# Nanobody variants against a Microviridae nonstructural protein

The target is a nonstructural protein from Microviridae sp., possibly a single domain of it.

Target sequence: MGVHAPSSSIKGHNMTNQMYSIYDEIIQTYNLPFTAINDADAMRMFYNASLNEDTTLHKSPTDFTLYYVAEYNSDTGSYNNITPPKQIIKLTSLNQQNQINE

Starting nanobody, numbered sequentially: QVQLQESGGGLVQAGGSLRLSCAASGTITGNYVDGWYRQAPGKQREWVAGITTGGSTKYADFVKGRFTISRDNAKNTVFLQMNSLKPEDTAVYYCNRRHPLRVMEPSPWGKGTQVTVSS

Folding the sequences together gives this model.
């Protein structure tokens, strides 16, 4: 019944990694996924990426929406898809929350 | 590094036509999406039309039927034929080339070309 059972998370170690993708509304394509600790961490990464003036995220934020697409369990090496992907936030809404006007 | 340069903008009467060009310089391989965007003063940049390397096209609802995007691969150039122009189409038009799966990476943009439609 040991430590290998999926019965609890260990403090300070995330046994599941949440996987997110930026959805491009224009070409209707999910970008390559990235991992984050939780929704707030993924939103921070999404926002920080949008601050790079050389990206389409910065130049055309209305095109992009953050989705939660899967979990990755680091104990087992397995994925669990989120079906359908869960919308987290549109980039324009995230920019308003952070009060960015560009 | 790919550089994009727009041309073909100008002043035109309502109902008129313009053809915008976006010339890409440099070598690029793989799949990409070229797009036209526009930005009027005080407004957010908005997508107008896009075309893939394979020639598939898509248009924003507000311009469908009036504008046609096309490409000439031999000249590494993308075009936007704009017909039945309205004063609301007045904006700086930009072209952009992006990787469809790597939106966080920098992508080339042109410097823009002004389109002004008088009533």
């Amino acid at each position: 019944m040991g430590v290998h059972a999926p019965s609890s998370s260990i403090k300070g170690h995330n046994m599941t990694n949440q996987m997110y993708s930026i959805y491009d509304e224009i070409i209707q394509t999910y970008n390559l996924p990235f991992t984050a600790i939780n929704d707030a961490d993924a939103m921070r990464m999404f926002y920080n990426a949008s601050l790079n003036e050389d990206t389409t995220l910065h130049k055309s934020p209305t095109d992009f929406t953050l989705y939660y697409v899967a979990e990755y369990n680091s104990d087992t090496g397995s994925y669990n898809n989120i079906t359908p992907p869960k919308q987290i936030i549109k980039l324009t809404s995230l920019n308003q929350q952070n009060q960015i006007n560009e | 590094q790919v550089q994009l340069q727009e041309s073909g903008g100008g002043l035109v009467q309502a109902g008129g036509s313009l053809r915008l060009s976006c010339a890409a310089s440099g070598t690029i391989t793989g799949n990409y999406v070229d797009g036209w965007y526009r930005q009027a003063p005080g407004k957010q940049r908005e997508w107008v039309a896009g075309i893939t390397t394979g020639g598939s096209t898509k248009y924003a609802d507000f311009v469908k039927g009036r504008f046609t995007i096309s490409r000439d691969n031999a000249k590494n150039t993308v075009f936007l034929q704009m017909n039945s122009l309205k004063p609301e189409d007045t904006a700086v038009y930009y072209c952009n080339r992006r990787h469809p799966l790597r939106v966080m990476e920098p992508s080339p943009w042109g410097k823009g070309t002004q389109v002004t439609v008088s009533s």

All structures and outcomes here are computational predictions assessed at the binding interface, not measurements.

## V33A + R98K + L101I

Binder V33 in CDR1 rests against target I27. In CDR3, R98 forms salt bridges with target D24 and D63, and L101 meets target L32 through packing and a backbone hydrogen bond.

The predicted interaction suffers greatly, and no reliable pose emerges. Lysine keeps the charge but lacks arginine's broad hydrogen-bonding group, a possible cause that cannot be separated from the other mutations.

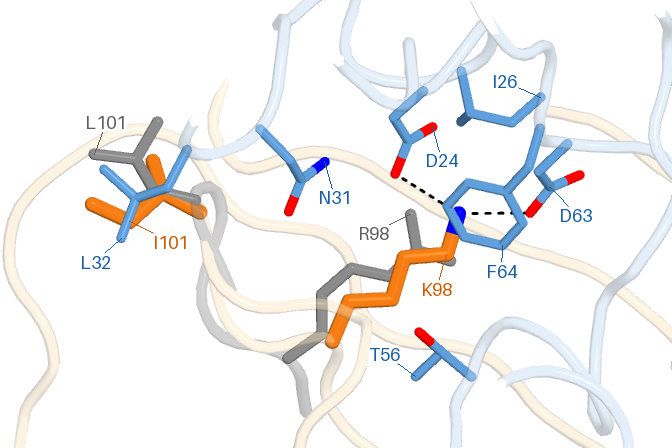
R98K and L101I near target D24, L32 and D63, with old side chains gray, new ones orange and target residues blue. Each close-up shows one of several predicted models, with close polar atoms joined by dashes; the text counts only contacts that most of the models share.

## V33I + R98L + E105S

Alongside V33 and R98, this variant changes CDR3 residue E105, which only grazes target T55.

The binder is predicted to stick far worse than the parent sequence, again without a dependable pose. Leucine cannot pair with the target's aspartates, making R98L a suspect.

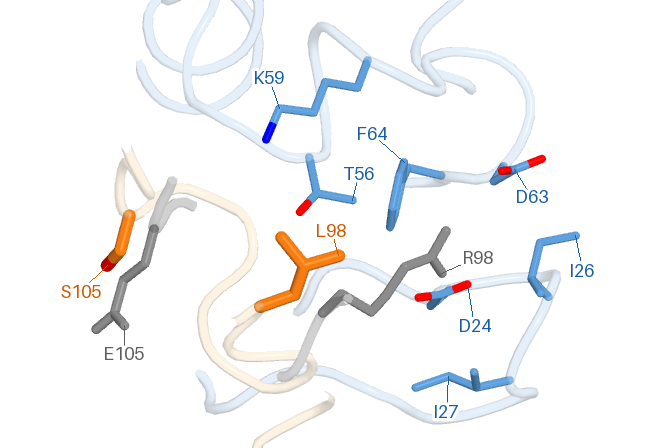
R98L and E105S near target D24, T56 and D63.

## N96T

Binder N96, at the base of CDR3, makes marginal contact with target T56.

With N96T in place, modelled engagement improves. T96 is just as peripheral, and binder S107 loses its hydrogen bond to target T56, so the contacts do not explain the gain. This variant becomes the parent sequence.

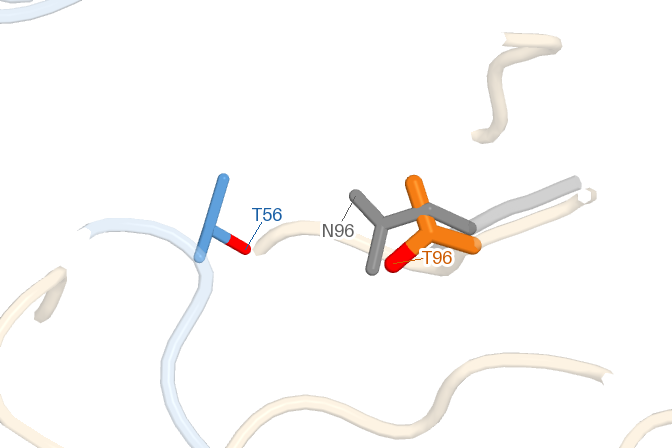
N96T beside target T56.

## P106R

Binder P106 in CDR3 lies against target D54, a loop residue.

The computed interaction suffers. R106 keeps the contact and adds a salt bridge to D54, while binder S107 regains its bond to target T56. The cost of ordering and desolvating a long, charged side chain may outweigh these additions.

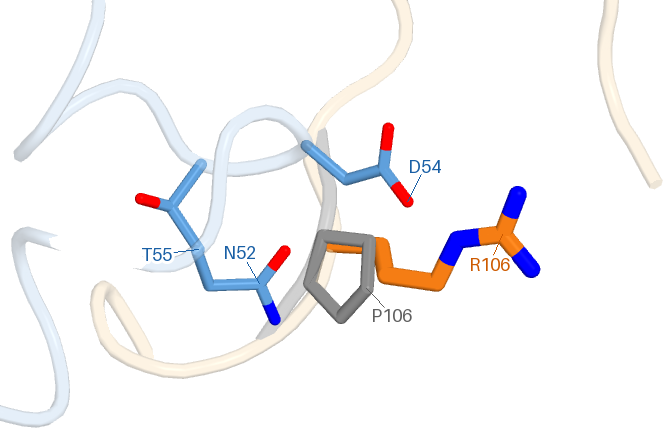
P106R near target N52, D54 and T55.

## H99D + P100Y + L101R

In CDR3, H99 brushes target N31, P100 lightly touches target I27, T29 and N31, and L101 sits against target L32.

This binder is expected to stick far worse than the parent. Y100 settles against I27 and T29 and bonds to N31 through backbone, R101 keeps leucine's contacts, and D99 has no stable partner. Binder W109 gains a bond to the target D54 backbone, but binder Y37 and R98 lose their polar links to target D63. The new charges may disturb the loop.

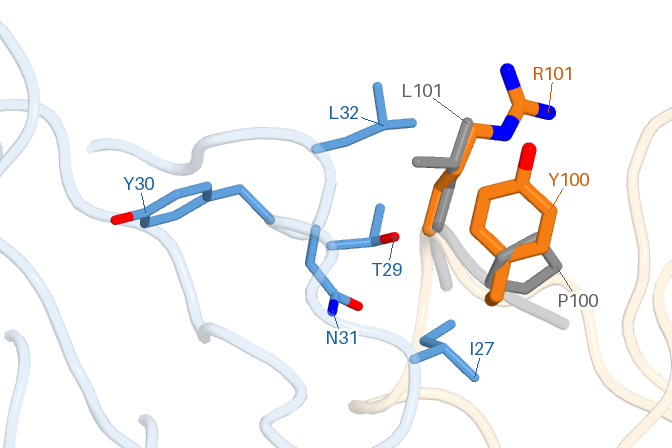
L101R and P100Y near target I27, T29, N31 and L32.

## R98H + P100Y + S107A

Binder R98 contacts target I27 and pairs with target D24 and D63. P100 is peripheral, and S107 shares a backbone hydrogen bond with target D54.

With these mutations, predicted engagement is worse than the parent's. H98 contacts only target T56, Y100 lies on target I27 and hydrogen-bonds to T29, and A107 keeps the backbone bond. Binder Y37 and K58 lose their bonds to target D63 and I26. Shorter, mostly neutral histidine probably replaces arginine poorly, though its effect is not isolated.

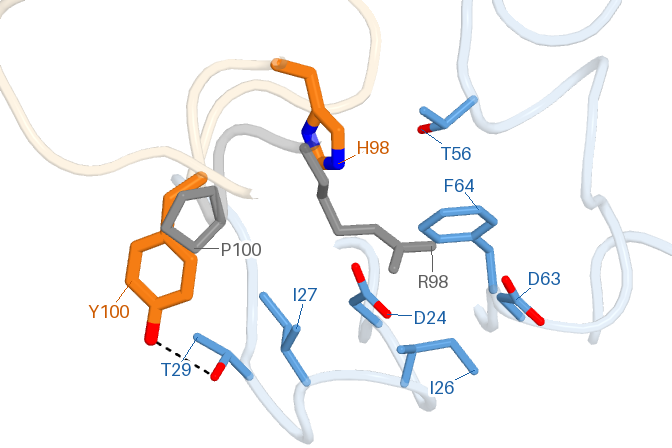
R98H and P100Y near target D24, I27, T29 and D63.

## R98N

Here R98, the partner of target D24 and D63, changes alone.

The modelled interaction suffers severely, with no trustworthy pose. Asparagine is polar but short and uncharged, suggesting that this site needs reach and positive charge.

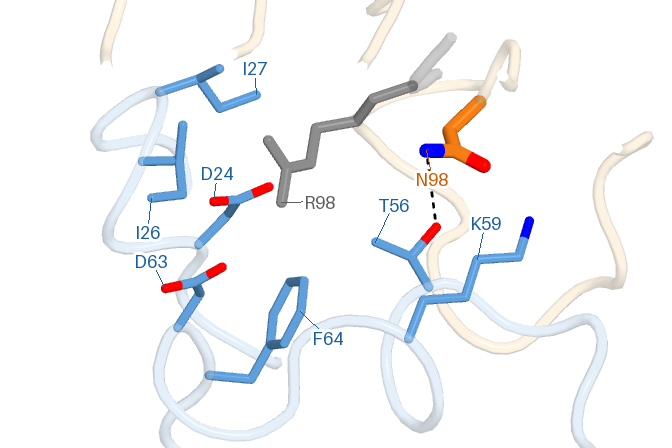
R98N near target D24, I27 and D63.

## P100R + E105L + S107K

Binder P100 and E105 barely reach the target, while the S107 backbone bonds to target D54.

The variant is predicted to stick far worse than the parent, and its placement is uncertain. Losing proline's rigidity while making CDR3 much more positive may disrupt the loop, but no contacts are available to confirm this.

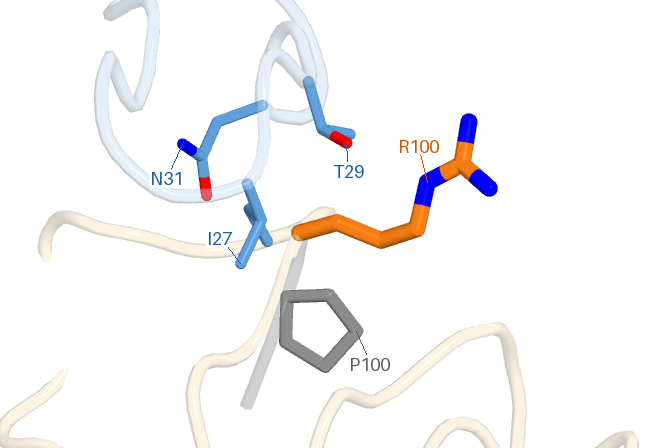
P100R near target I27, T29 and N31.

## V33I + P106A + S107N

Binder V33 touches target I27, while P106 and S107 meet target D54 through packing and a backbone bond, respectively.

With all three in place, computed engagement improves. I33 and A106 retain the old contacts. N107 keeps the D54 bond and adds hydrogen bonds to target T56, including its backbone. Its longer amide side chain plausibly drives the gain, although it is not tested alone. Binder Y37 and R98 lose their polar links to target D63, which therefore seem dispensable. This variant becomes the parent sequence.

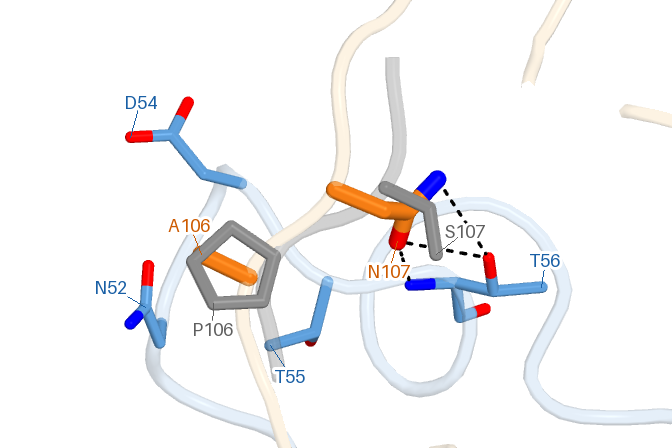
S107N and P106A near target D54, T55 and T56.

## M104Y

Binder M104 in CDR3 nestles among target I22, F34, A49 and L57, a hydrophobic patch spanning strands and helices.

The predicted interaction suffers. Y104 leaves the patch and contacts target M1, while binder V103 picks up target T56. A rigid ring with a polar tip probably fits here less well than flexible methionine.

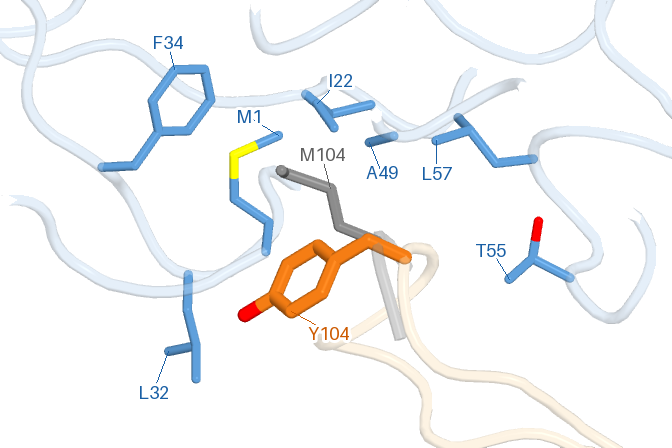
M104Y near target M1, I22, F34, A49 and L57.

## A106P

Binder A106 rests on target D54, and this mutation restores the starting proline.

The binder is expected to stick about as well as the parent. P106 makes the same contact, so P106A probably contributed little to the earlier gain. The parent keeps alanine.

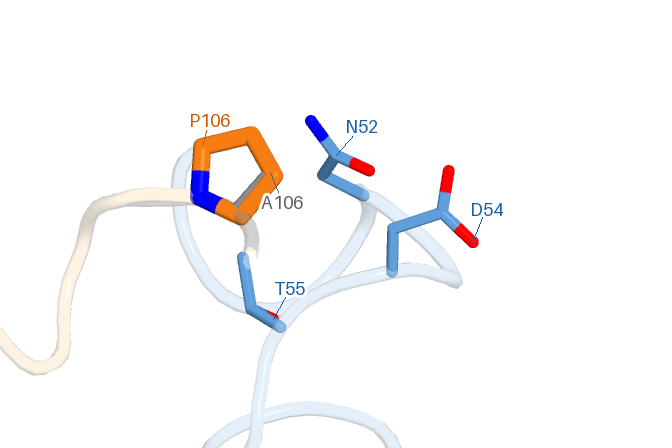
A106P near target N52, D54 and T55.

## P100S + A106G + N107A

Binder P100 skims target I27 and N31, A106 contacts target D54, and N107 hydrogen-bonds to target D54 and T56.

With these mutations, modelled engagement falls far below the parent's. S100 stays peripheral, G106 only brushes the target, and A107 retains just the backbone bond to D54. New contacts from binder R98 to target T56 and binder W109 to target D54 do not compensate. Losing the amide and loosening the loop may both contribute.

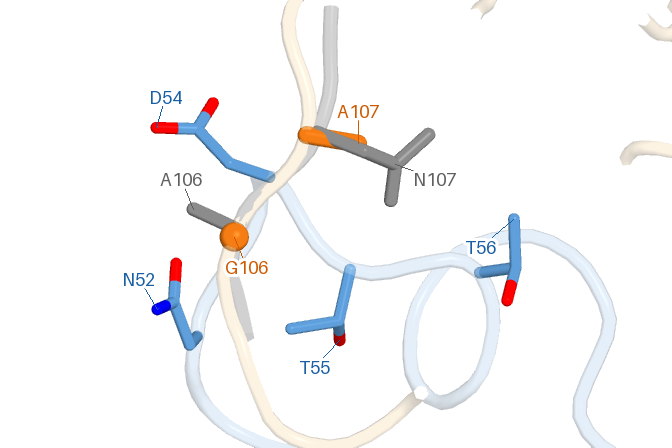
N107A and A106G near target D54, T55 and T56.

## R98L

In the current parent, R98 pairs with target D24 and leans on target T56.

The computed interaction suffers greatly. L98 loses the salt bridge and scarcely reaches T56, and binder N107 loses its bonds to T56 too. Binder Q44 and W109 gain contacts with target P61 and D54, respectively. Arginine appears both to supply charge and to support neighboring contacts.

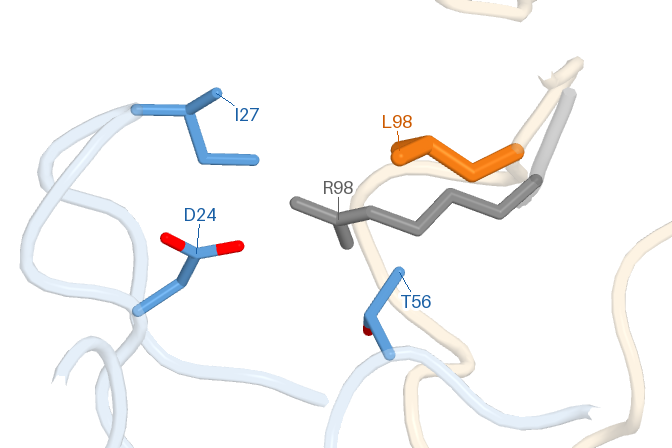
R98L near target D24, I27 and T56.

## I33L

Binder I33 lies against target I27.

The variant is predicted to stick about as well as the parent. L33 preserves the contact, suggesting that either aliphatic shape suits this spot. The parent keeps isoleucine.

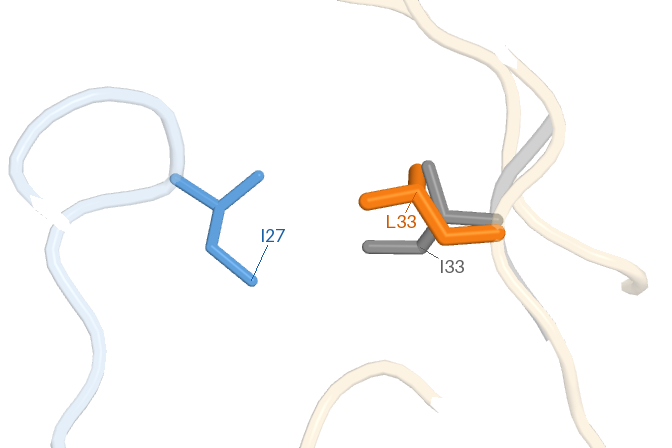
I33L beside target I27.

## V103I

Binder V103 in CDR3 sits among target I22, N31, L57 and F64, with a backbone hydrogen bond to N31.

With V103I in place, modelled engagement matches the parent's. I103 keeps these contacts and also reaches target T56. The extra carbon seems to fit without adding much, and valine stays.

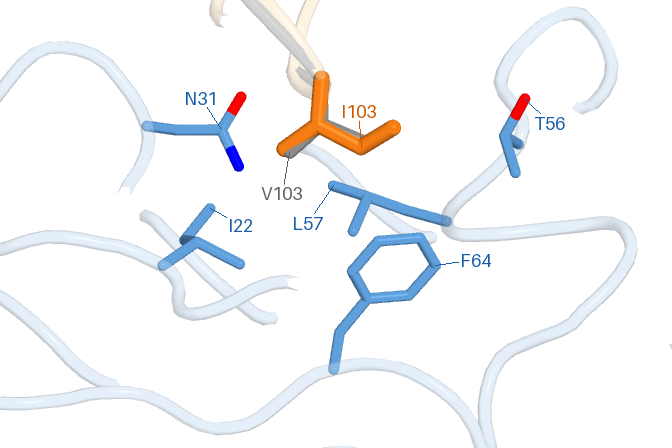
V103I near target I22, N31, T56, L57 and F64.

## R102L

Binder R102 in CDR3 lies along target L32 and makes a backbone hydrogen bond with target N31.

The predicted interaction suffers. L102 keeps both contacts, so they do not explain the loss. Arginine may help through longer-range attraction to this acidic target.

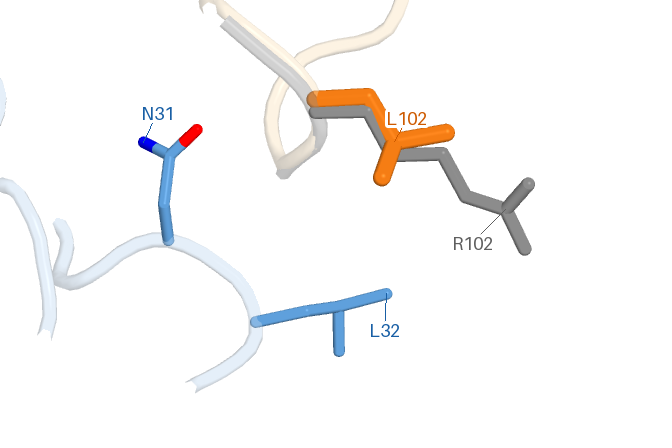
R102L near target N31 and L32.

## L101R + V103I + M104F

Binder L101 and V103 make backbone bonds with target L32 and N31, respectively, while M104 occupies the hydrophobic patch.

This binder is expected to stick far worse than the parent. F104 still contacts the patch and binder Y37 regains its bond to target D63, but binder positions 101 to 103 all lose their backbone bonds, and R101 and R102 no longer sit firmly on L32. Since V103I alone is neutral, R101, F104 or the combination probably displaces this stretch.

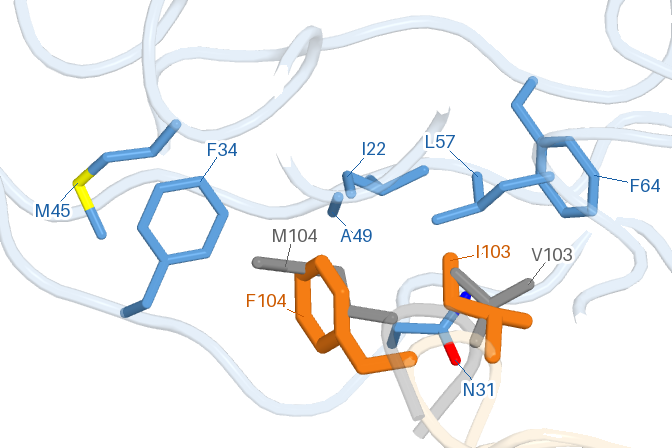
V103I and M104F near target I22, N31, F34, A49 and L57.

## What the target wants from a binder

The best design carries V33I + N96T + P106A + S107N and is predicted to bind far better than the starting nanobody, with a confidently modelled interface.

Final sequence: QVQLQESGGGLVQAGGSLRLSCAASGTITGNYIDGWYRQAPGKQREWVAGITTGGSTKYADFVKGRFTISRDNAKNTVFLQMNSLKPEDTAVYYCTRRHPLRVMEANPWGKGTQVTVSS

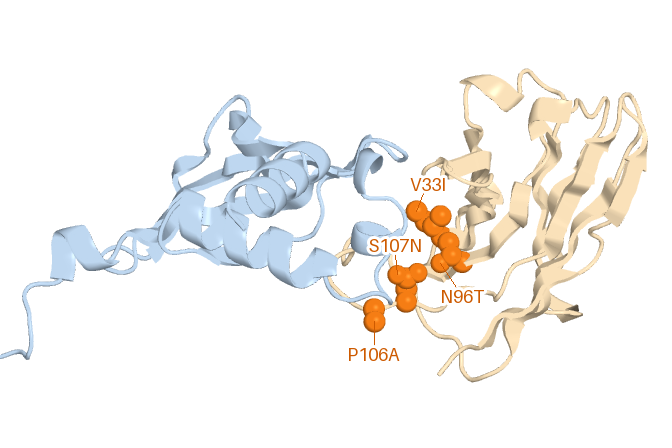
The final complex, with the target pale blue, the binder pale orange and the mutated side chains as orange spheres.

The predictions favor an interface carried mainly by CDR3. Binder position 98 needs arginine facing target D24, as every variant replacing it fares worse. L101, R102 and V103 hold backbone bonds along target N31 and L32. The target's hydrophobic surface around I22, F34, L57 and F64 suits valine or isoleucine at binder position 103 and methionine at 104.

Near target D54 and T56, the models favor alanine or proline at 106 and, probably, asparagine at 107. Threonine at 96 helps for unclear reasons. Isoleucine or leucine at 33 covers target I27, while framework residues Y37, W47 and W109 and CDR2 residue K58 supply further contacts.

The predictions argue against tyrosine at 104, leucine at 102 and arginine at 106. Variants replacing P100 or L101, or putting phenylalanine at 104, also fare poorly, though only tested in combinations. An added salt bridge or hydrogen bond does not by itself ensure better predicted binding.